# Antibody Fv variants against a Bacteroidota short-chain dehydrogenase

The binder covers a patch of helices, strands and loops on a short-chain dehydrogenase from Bacteroidota, where exposed hydrophobic side chains lie among arginines and a few acids. All structures and binding outcomes here are computed, and none comes from an assay.

Target sequence: MTTEQIEKFISPEHISKKPVRISFKTRNNVVGLFLDVADFNDLKAKNFWRVVLESNIEDWKKSQNMSLARIFNGAEFTRLAPFNEK

Starting Fv: VH: QVQLVESGGGVVRPGRSLRLSCAASGFTLSDFGENWVRQAPGKGLEWVAYIGYDGSKTYYRDSVKGRFTISRDDSKNTLYLQMNSLRTEDTAVYYCARLDGEDGDGPDELNPFGVWGLGTTVTVSS VL: DIVMTQSPLSLSVTPGEPASISCRSSQSLLYSNGINFLDWYLQKPGHSPQLLIYLVSIRASGVPDRFSGSGSGTEYTLKISRVEAEDVGVYYCMQSLQFPHTFGQGTKLEIK

The two are predicted to dock like this:
């Protein structure tokens, strides 16, 4: 996906707030929380995104340690969708 | 917090084996790619081996290929380096290093080593 | 393998003065997506290496803004606008464009 497609999806409702289901070209889908942290604009300019995977979201909420987040290449994304726990 | 701790270093003779361990705490190893990087006494940094987040991709520097095996046990949150047929030129401090980016195909991935362990020393001498 | 060559290999700097470290690669680190895959690490005396700058110019978390990176293709530069005592150590560039990942030889920074 392009930077613009990804930003349009995450910007008003999801960034740092709601988890997103991320589909990829070559790996299994993940659920994660997109972060708006210190390097967000520098990474976004190159189509890279900090995402805290579902297993680490509670720890990130407590510590806000950026080392909990993985960096993904947005060009490898094929789809973004809202995550519903139902 | 987020931490990597190596162990299993020691002094061994050439031709022997060692297994290094790297225990992760504060994060899930299988969410990331992991590397071994070494530093010979008084020398610079040298990349050794890589394992991808799901264990499906491994890469080795040519000088260790066939002798060293990188692996991970997700149930123990621990990275390993099995070092066989050790040579004097393998003498180094060995670091485990976590890849902050996605380990997809080729250079489309951001690959900085954002988290490093403390190091464990391997000495191979007669 | 991509060979990374740093210069100078040693640098002695008066506190408060600028420093500049060059890194040259044997082939372009520019990928077709417009990204140059070049990172900088600092190893302070007696410590593990730490990420300083990645993707040429992005400072890692906690790195002061007196550190800056620039360059493209085969030539890259790390600058420290005002060297402080805590900046002593060995600086390494590394390419992450392809396996095997390769480091420069290191540049030792000392205080006069």
């Amino acid at each position: 996906m392009t930077t613009e497609q990804i930003e349009k999806f995450i910007s008003p409702e999801h960034i740092s707030k709601k988890p997103v289901r991320i589909s990829f070209k070559t790996r299994n889908n993940v659920v994660g929380l997109f972060l708006d942290v210190a390097d967000f604009n520098d990474l976004k300019a190159k189509n890279f995104w900090r995402v805290v995977l579902e297993s680490n979201i509670e720890d990130w909420k407590k510590s806000q340690n950026m080392s909990l987040a993985r960096i993904f290449n947005g060009a490898e994304f094929t789809r973004l969708a809202p995550f519903n726990e139902k | 917090q987020v931490q990597l701790v190596e162990s299993g270093g020691g002094v061994v003779r050439p031709g022997r084996s060692l297994r290094l361990s790297c225990a992760a705490s504060g994060f899930t190893l299988s969410d990331f790619g992991e590397n071994w990087v070494r530093q010979a006494p008084g020398k610079g940094l040298e990349w050794v081996a890589y394992i991808g987040y799901d264990g499906s991709k491994t890469y080795y520097r040519d000088s260790v290929k066939g002798r060293f095996t990188i692996s991970r046990d997700d149930s123990k949150n621990t990275l390993y380096l099995q070092m066989n047929s050790l040579r004097t030129e393998d003498t180094a401090v060995y670091y485990c290093a976590r890849l902050d980016g996605e380990d997809g195909d080729g250079p489309d991935e951001l690959n900085p080593f954002g988290v490093w362990g403390l190091g464990t020393t391997v000495t191979v001498s007669s | 393998d991509i060979v990374m060559t740093q210069s100078p290999l040693s640098l002695s700097v008066t506190p408060g003065e600028p420093a500049s470290i060059s890194c040259r690669s044997s082939q372009s680190l520019l990928y077709s997506n417009g990204i140059n895959f070049l990172d900088w690490y600092l190893q302070k005396p007696g410590h593990s290496p730490q990420l300083l700058i990645y993707l040429v110019s992005i400072r890692a978390s906690g790195v002061p803004d007196r550190f800056s990176g620039s360059g493209s293709g085969t030539e890259y530069t790390l600058k420290i606008s005002r060297v402080e005592a805590e900046d002593v150590g060995v600086y390494y560039c590394m390419q992450s464009l392809q396996f095997p990942h390769t480091f420069g030889q290191g540049t030792k920074l000392e205080i006069k």

Numbering is sequential along each chain, with no antibody scheme applied. The heavy chain meets target S67, the strand around R70 and I71, and the loop bearing R27. The light chain covers target D39, D42, L43, K46 and F48. Each variant is built on the current lead, initially the starting Fv.

## Heavy-chain G101W and light-chain I58K

Heavy-chain G101 in CDR-H3 grazes target R70 and I71, while light-chain I58 in CDR-L2 rests against target D42, L43 and K46. Prediction places the pair far below the current lead. No reliable pose emerges, so crowding by tryptophan and lost isoleucine packing are only possible causes.

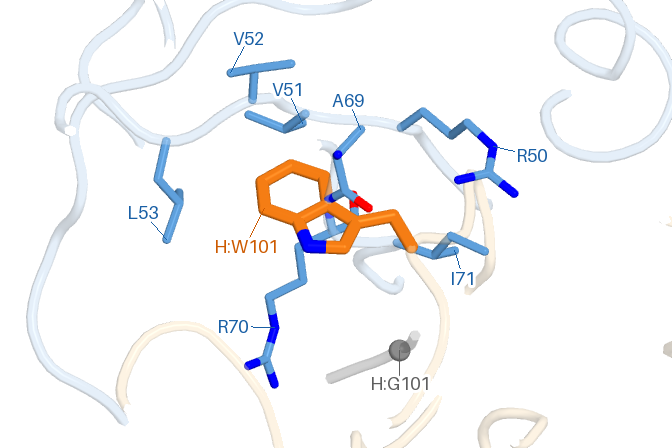
Heavy-chain G101W is overlaid on the earlier pose near target R50, R70 and I71, with the old side chain gray, the new one orange and target residues blue. In every panel, a dashed line is a polar contact in that particular model; the text follows the consensus of the predictions, so the two can differ.

## Heavy-chain Y53S and light-chain I58N

Heavy-chain Y53 in CDR-H2 lies against target R27, and light-chain I58 against target D42, L43 and K46. Versus the current lead, this variant is predicted to bind far more weakly. Its placement is uncertain. Both edits remove packing surface, and either could be responsible.

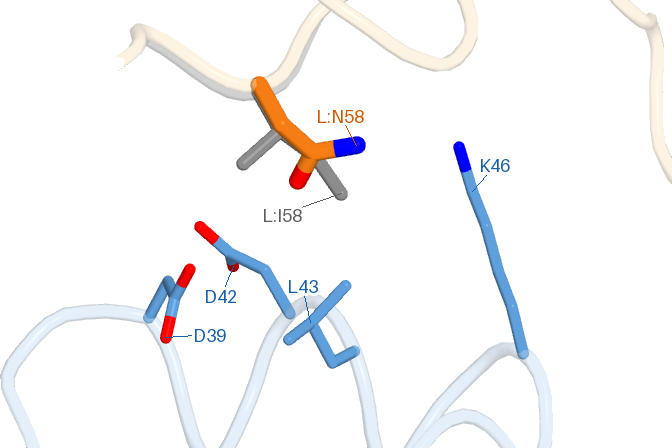
Light-chain I58N is shown with target D39, D42, L43 and K46.

## Heavy-chain F32L

F32 in CDR-H1 sets its ring against target A69 and R70. F32L is likely a setback. The variant cannot be positioned with confidence, but leucine may cover this spot less well than a flat ring.

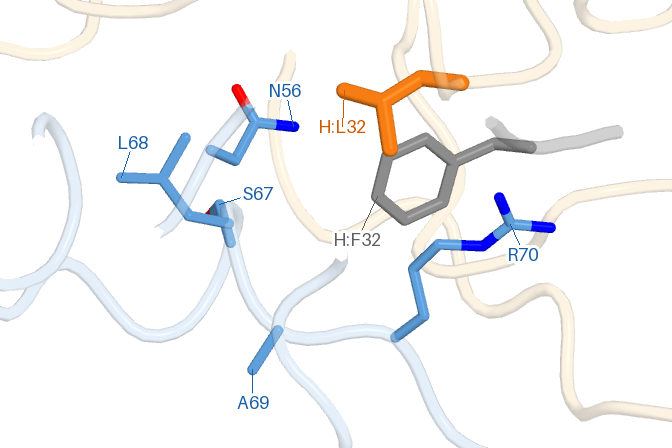
Heavy-chain F32L is shown near target S67, A69 and R70.

## Heavy-chain T58K and E102G

T58 in CDR-H2 has no lasting target contact, whereas E102 in CDR-H3 forms salt bridges with target R27 and R70. The predicted binding verdict: improved, and both edits carry forward.

Heavy-chain K58 stays out of contact, G102 only brushes target R70, and heavy-chain T28 gains a backbone hydrogen bond to target N56. Glycine may relax the loop enough to outweigh the lost salt bridges, though neither edit is tested alone.

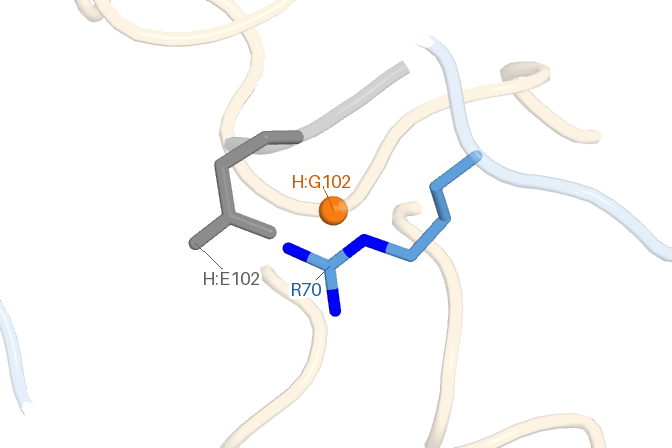
Heavy-chain E102G is shown beside target R70, with the old binder overlaid on the new pose.

## Heavy-chain D108G

In the current lead, D108 in CDR-H3 pairs with target R27, shares a backbone hydrogen bond with target N73 and presses against target E76. Modelling ranks D108G above the current lead, which it replaces.

Glycine makes no stable contact. The heavy-chain T28 bond to target N56 also goes, as does a salt bridge from heavy-chain D100 to target R50. Relief of repulsion from target E76, or greater loop freedom, may repay these losses.

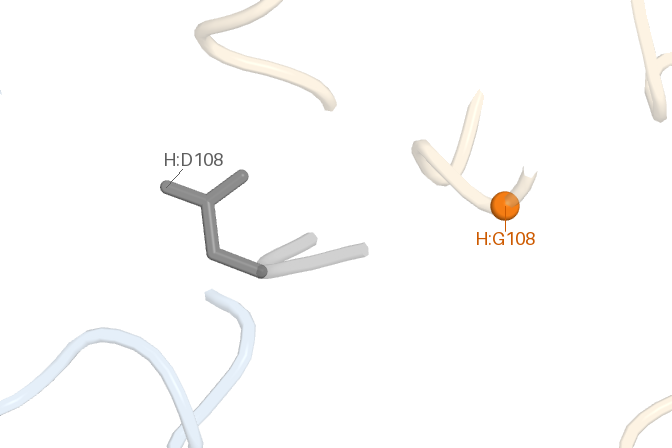
Heavy-chain D108G is shown with the old binder overlaid on the new pose and no target residue near enough to draw.

## Heavy-chain T28Y and G102D

T28 in CDR-H1 skims target N56, and G102 in CDR-H3 skims target R70 and I71. This variant is expected to bind more weakly than the current lead.

The tyrosine meets target S55, while the aspartate gains a salt bridge to target R70 and a backbone bond to I71. However, heavy-chain D103 loses its salt bridge to target R27. Neighbouring acids may compete for the arginines, which also fits E102G, but T28Y could contribute.

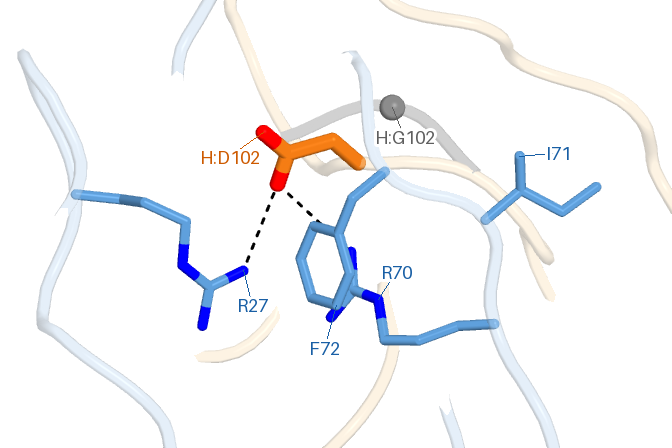
Heavy-chain G102D is shown with target R27, R70, I71 and F72.

## Heavy-chain D100I

D100 in CDR-H3 lies against target I71, and their backbones share a hydrogen bond. D100I is likely a large setback. Isoleucine keeps the packing but loses the bond, suggesting that its branched, nonpolar side chain shifts the loop out of alignment with the strand.

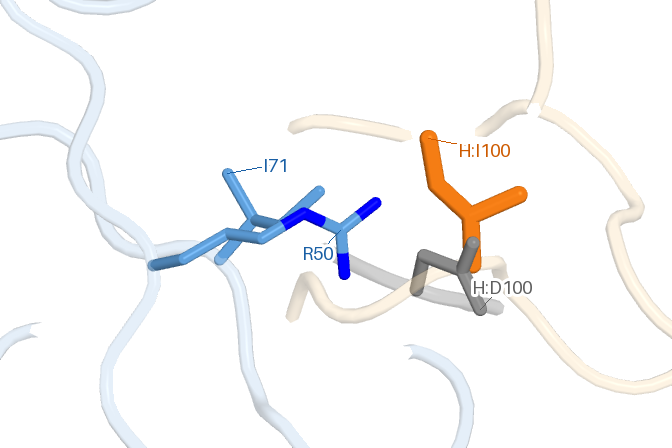
Heavy-chain D100I is shown beside target R50 and I71.

## Heavy-chain Y53H

The ring of Y53 in CDR-H2 leans on target R27. The computed verdict on binding with Y53H: worsened. Histidine still touches that arginine, and heavy-chain G102 gains a backbone bond to target R70, so the contacts do not explain the decline.

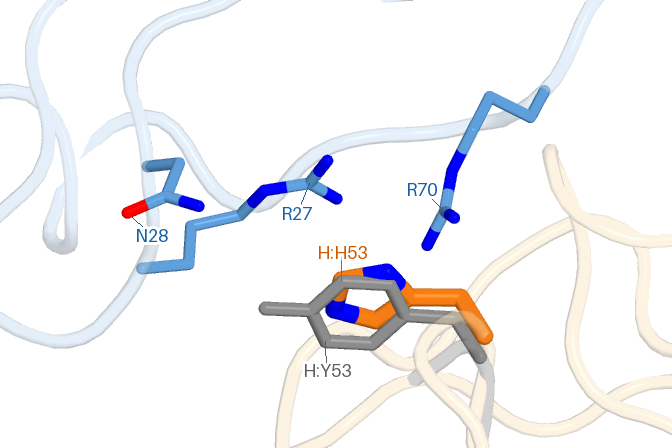
Heavy-chain Y53H is shown with target R27, N28 and R70.

## Heavy-chain R98L

R98, at the base of CDR-H3, hydrogen-bonds to the backbone of target S67. The prediction puts R98L far below the current lead.

Leucine cannot make that bond. Heavy-chain D100 also loses its backbone bond to target I71, and heavy-chain D103 its salt bridge to target R27, while heavy-chain V2, F27 and T28 find new contacts. The arginine probably helps seat the whole heavy chain.

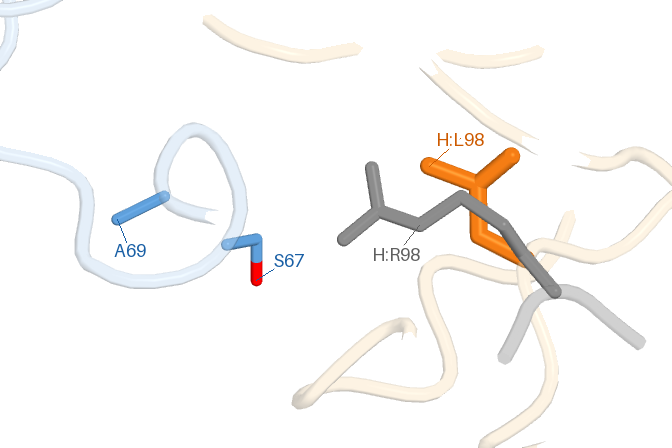
Heavy-chain R98L is shown near target S67 and A69.

## Heavy-chain D100E and light-chain L55F

Heavy-chain D100 holds target I71 by packing and a backbone bond, and light-chain L55 in CDR-L2 contacts target K46 and F48. The variant and the current lead are predicted to bind about equally, and neither edit is kept.

Glutamate retains the backbone bond without the packing, and phenylalanine adds contact with target L43. Both may be tolerated, or their effects may cancel.

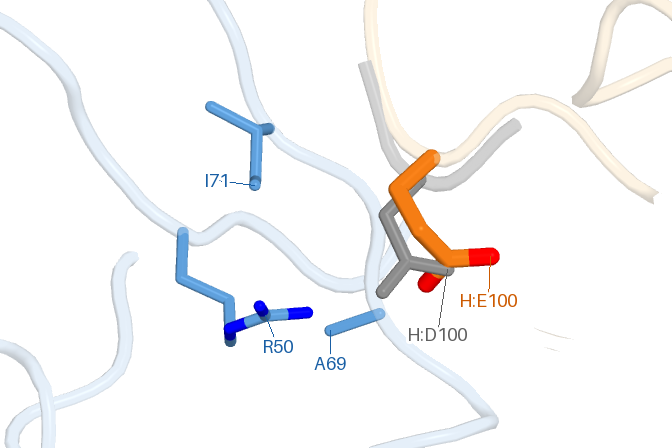
Heavy-chain D100E is shown with target R50, A69 and I71.

## Light-chain Y54K

Framework residue Y54 hydrogen-bonds to target D39 and covers target L43 and I71. Y54K is likely a step back.

Lysine forms a salt bridge with target D39, and heavy-chain D100 gains one with target R50. Yet the lysine loses target L43 and brings its own positive charge near R50, costs that plausibly exceed the gains.

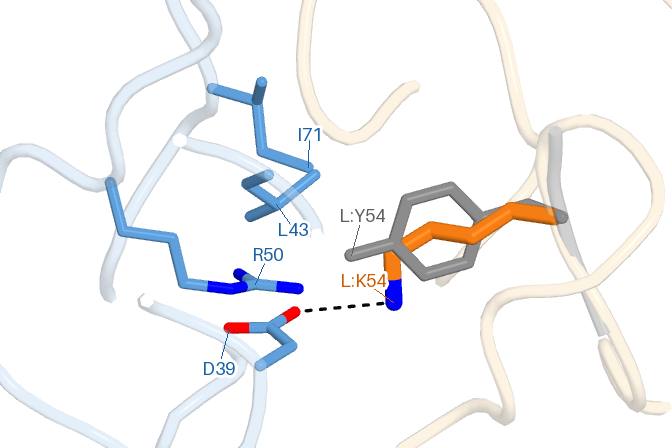
Light-chain Y54K is shown among target D39, L43, R50 and I71.

## Heavy-chain D103Y

D103 in CDR-H3 forms salt bridges with both target R27 and R70. The modelled binding verdict for D103Y: much worse.

Tyrosine spreads over target F24, R27, V30, R70 and F72, and the preceding glycines gain backbone bonds to target R70. Both salt bridges vanish, however, so charge seems to matter more here than contact area.

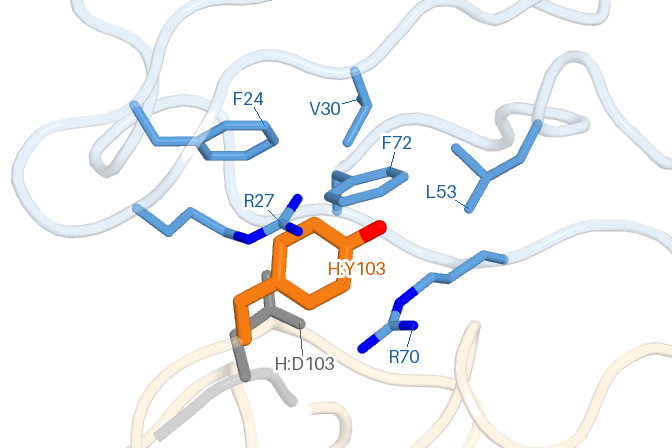
Heavy-chain D103Y is shown among target F24, R27, V30, R70 and F72.

## Heavy-chain R98H and light-chain I58Q

Heavy-chain R98 bonds to the target S67 backbone, and light-chain I58 sits on target D42, L43 and K46. Computation ranks the pair far below the current lead.

Histidine scarcely reaches target S67, and glutamine trades the packing for a hydrogen bond to target D42. The backbone bond between heavy-chain D100 and target I71 disappears. The resemblance to R98L suggests that losing arginine contributes, though the edits are not separated.

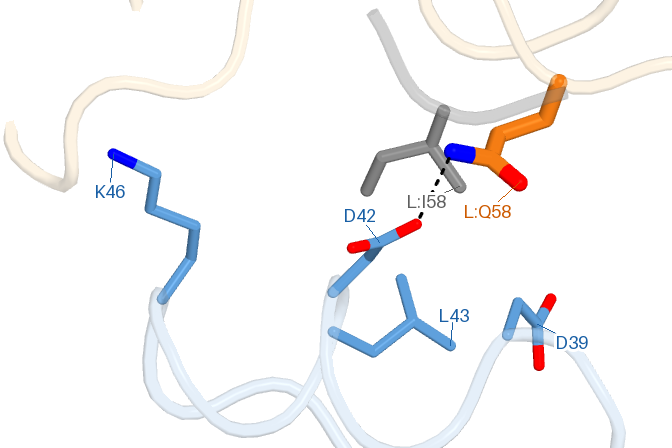
Light-chain I58Q is shown with target D39, D42, L43 and K46.

## Heavy-chain R98V

Valine replaces the CDR-H3 arginine that reaches the target S67 backbone. Against the current lead, R98V is expected to bind far more weakly.

Valine makes no lasting contact, and heavy-chain D100 again loses its bond to target I71. Heavy-chain F27 and F32 settle against target L68, apparently a poor substitute for a long hydrogen-bond donor.

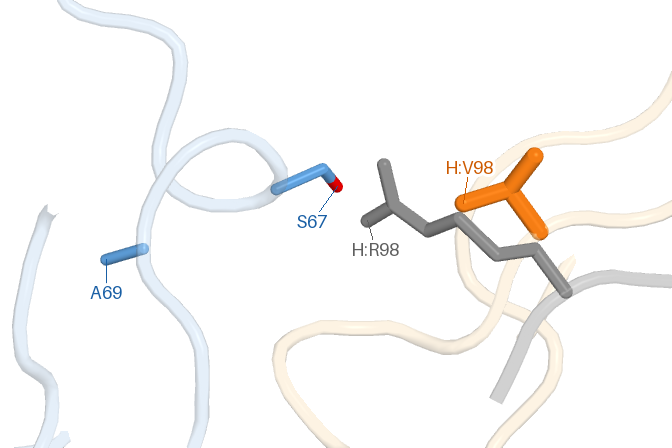
Heavy-chain R98V is shown near target S67 and A69.

## Heavy-chain L99D

L99 in CDR-H3 has no persistent contact with the target. L99D is likely an improvement, and the variant becomes the current lead.

Aspartate makes no stable contact either, but heavy-chain Y53 gains a hydrogen bond to the target N28 backbone, and heavy-chain G101 a backbone bond to target R70. The effect is probably indirect, through loop shape or general attraction to the target's arginines.

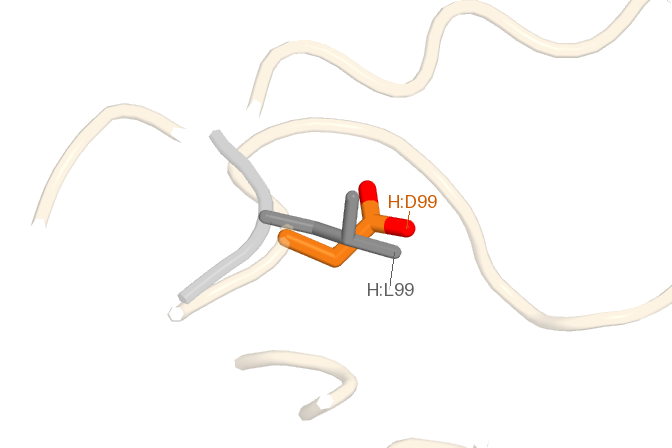
Heavy-chain L99D is shown with no target residue near enough to draw.

## Heavy-chain G101A

The backbone of G101 in CDR-H3 now hydrogen-bonds to target R70. The predicted verdict on binding with G101A: worsened.

That bond survives, but hydrogen bonds are lost from heavy-chain Y53 to target N28, heavy-chain D105 to target T26, and light-chain Y54 to target R50. Heavy-chain E109 also approaches the like-charged target E76. Even a methyl group seems to disturb the loop.

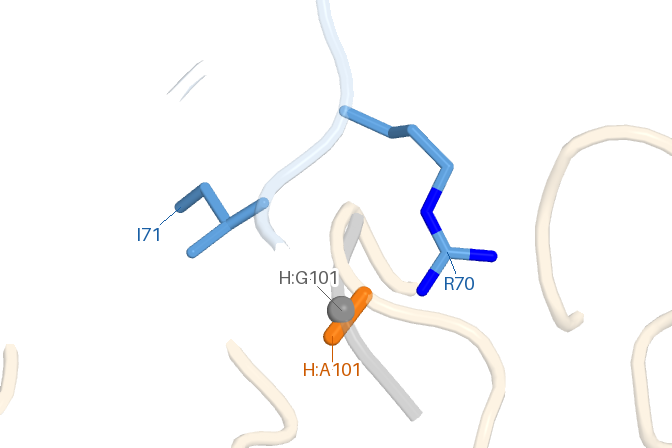
Heavy-chain G101A is shown beside target R70 and I71.

## Heavy-chain D100P and G101Y

These CDR-H3 neighbours bond through their backbones to target I71 and R70, respectively. Modelling places the pair far below the current lead.

Tyrosine keeps its bond, while proline, which has no amide hydrogen, loses the one to target I71. Heavy-chain Y53 also releases target N28. Proline's backbone chemistry, tyrosine's bulk or both may be responsible.

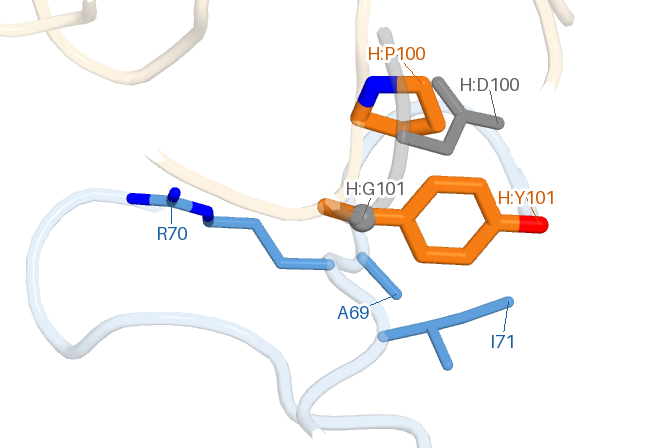
Heavy-chain D100P and G101Y are shown with target A69, R70 and I71.

## Light-chain I35L

I35 in CDR-L1 rests on target K46 and F48. I35L is predicted to bind about as well as the current lead, and is not kept. Leucine covers the same residues, so either isomer seems to serve, although heavy-chain D105 and light-chain Y54 lose their respective bonds to target T26 and R50.

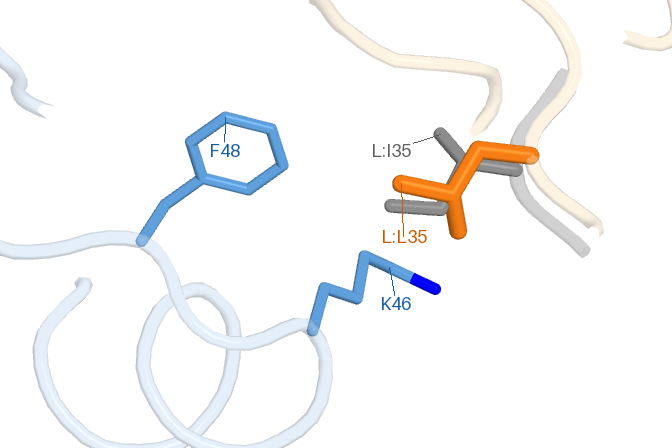
Light-chain I35L is shown beside target K46 and F48.

## Heavy-chain T58K, L99D, E102G and D108G together

The best design carries these four edits and is predicted to bind far better than the starting Fv, with a confidently modelled interface.

Final Fv: VH: QVQLVESGGGVVRPGRSLRLSCAASGFTLSDFGENWVRQAPGKGLEWVAYIGYDGSKKYYRDSVKGRFTISRDDSKNTLYLQMNSLRTEDTAVYYCARDDGGDGDGPGELNPFGVWGLGTTVTVSS VL: DIVMTQSPLSLSVTPGEPASISCRSSQSLLYSNGINFLDWYLQKPGHSPQLLIYLVSIRASGVPDRFSGSGSGTEYTLKISRVEAEDVGVYYCMQSLQFPHTFGQGTKLEIK

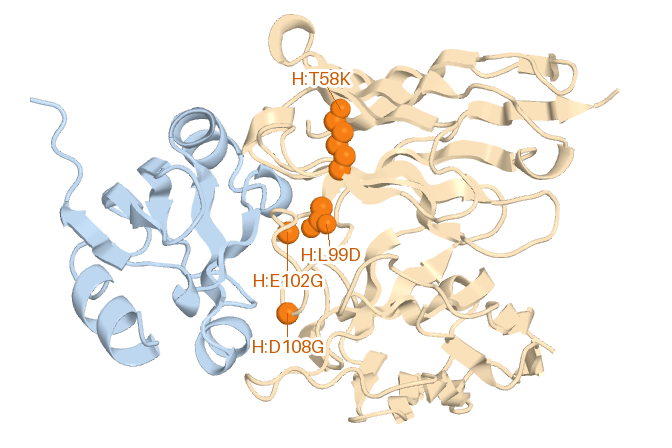
The whole final complex shows the target in pale blue, the binder in pale orange and the side chains that differ from the start as orange spheres.

## What the target wants from a binder

The predictions favor a CDR-H3 held by polar anchors. On the heavy chain, these are arginine at 98 for the target S67 backbone, an acid at 100 that preserves the backbone bond to target I71, and aspartate at 103 for target R27 and R70. Around them, the preferred loop has aspartate at 99 and glycine at 101 and 108. Glycine at 102 is supported only by paired edits.

Beside that loop, the predictions favor aromatic rings: heavy-chain F32 on target A69 and R70, heavy-chain Y53 on target R27, and light-chain Y54 among target D39, L43, R50 and I71. Light-chain 35, 55 and 58 appear suited to hydrophobic side chains around target K46 and F48, though 55 and 58 are never edited alone.

Edits to avoid include shortening heavy-chain R98, enlarging heavy-chain G101, removing the charge of heavy-chain D103, and placing like charges near target R50 or E76. An added salt bridge or broader packing does not by itself improve predicted binding, particularly when an existing anchor is lost in exchange.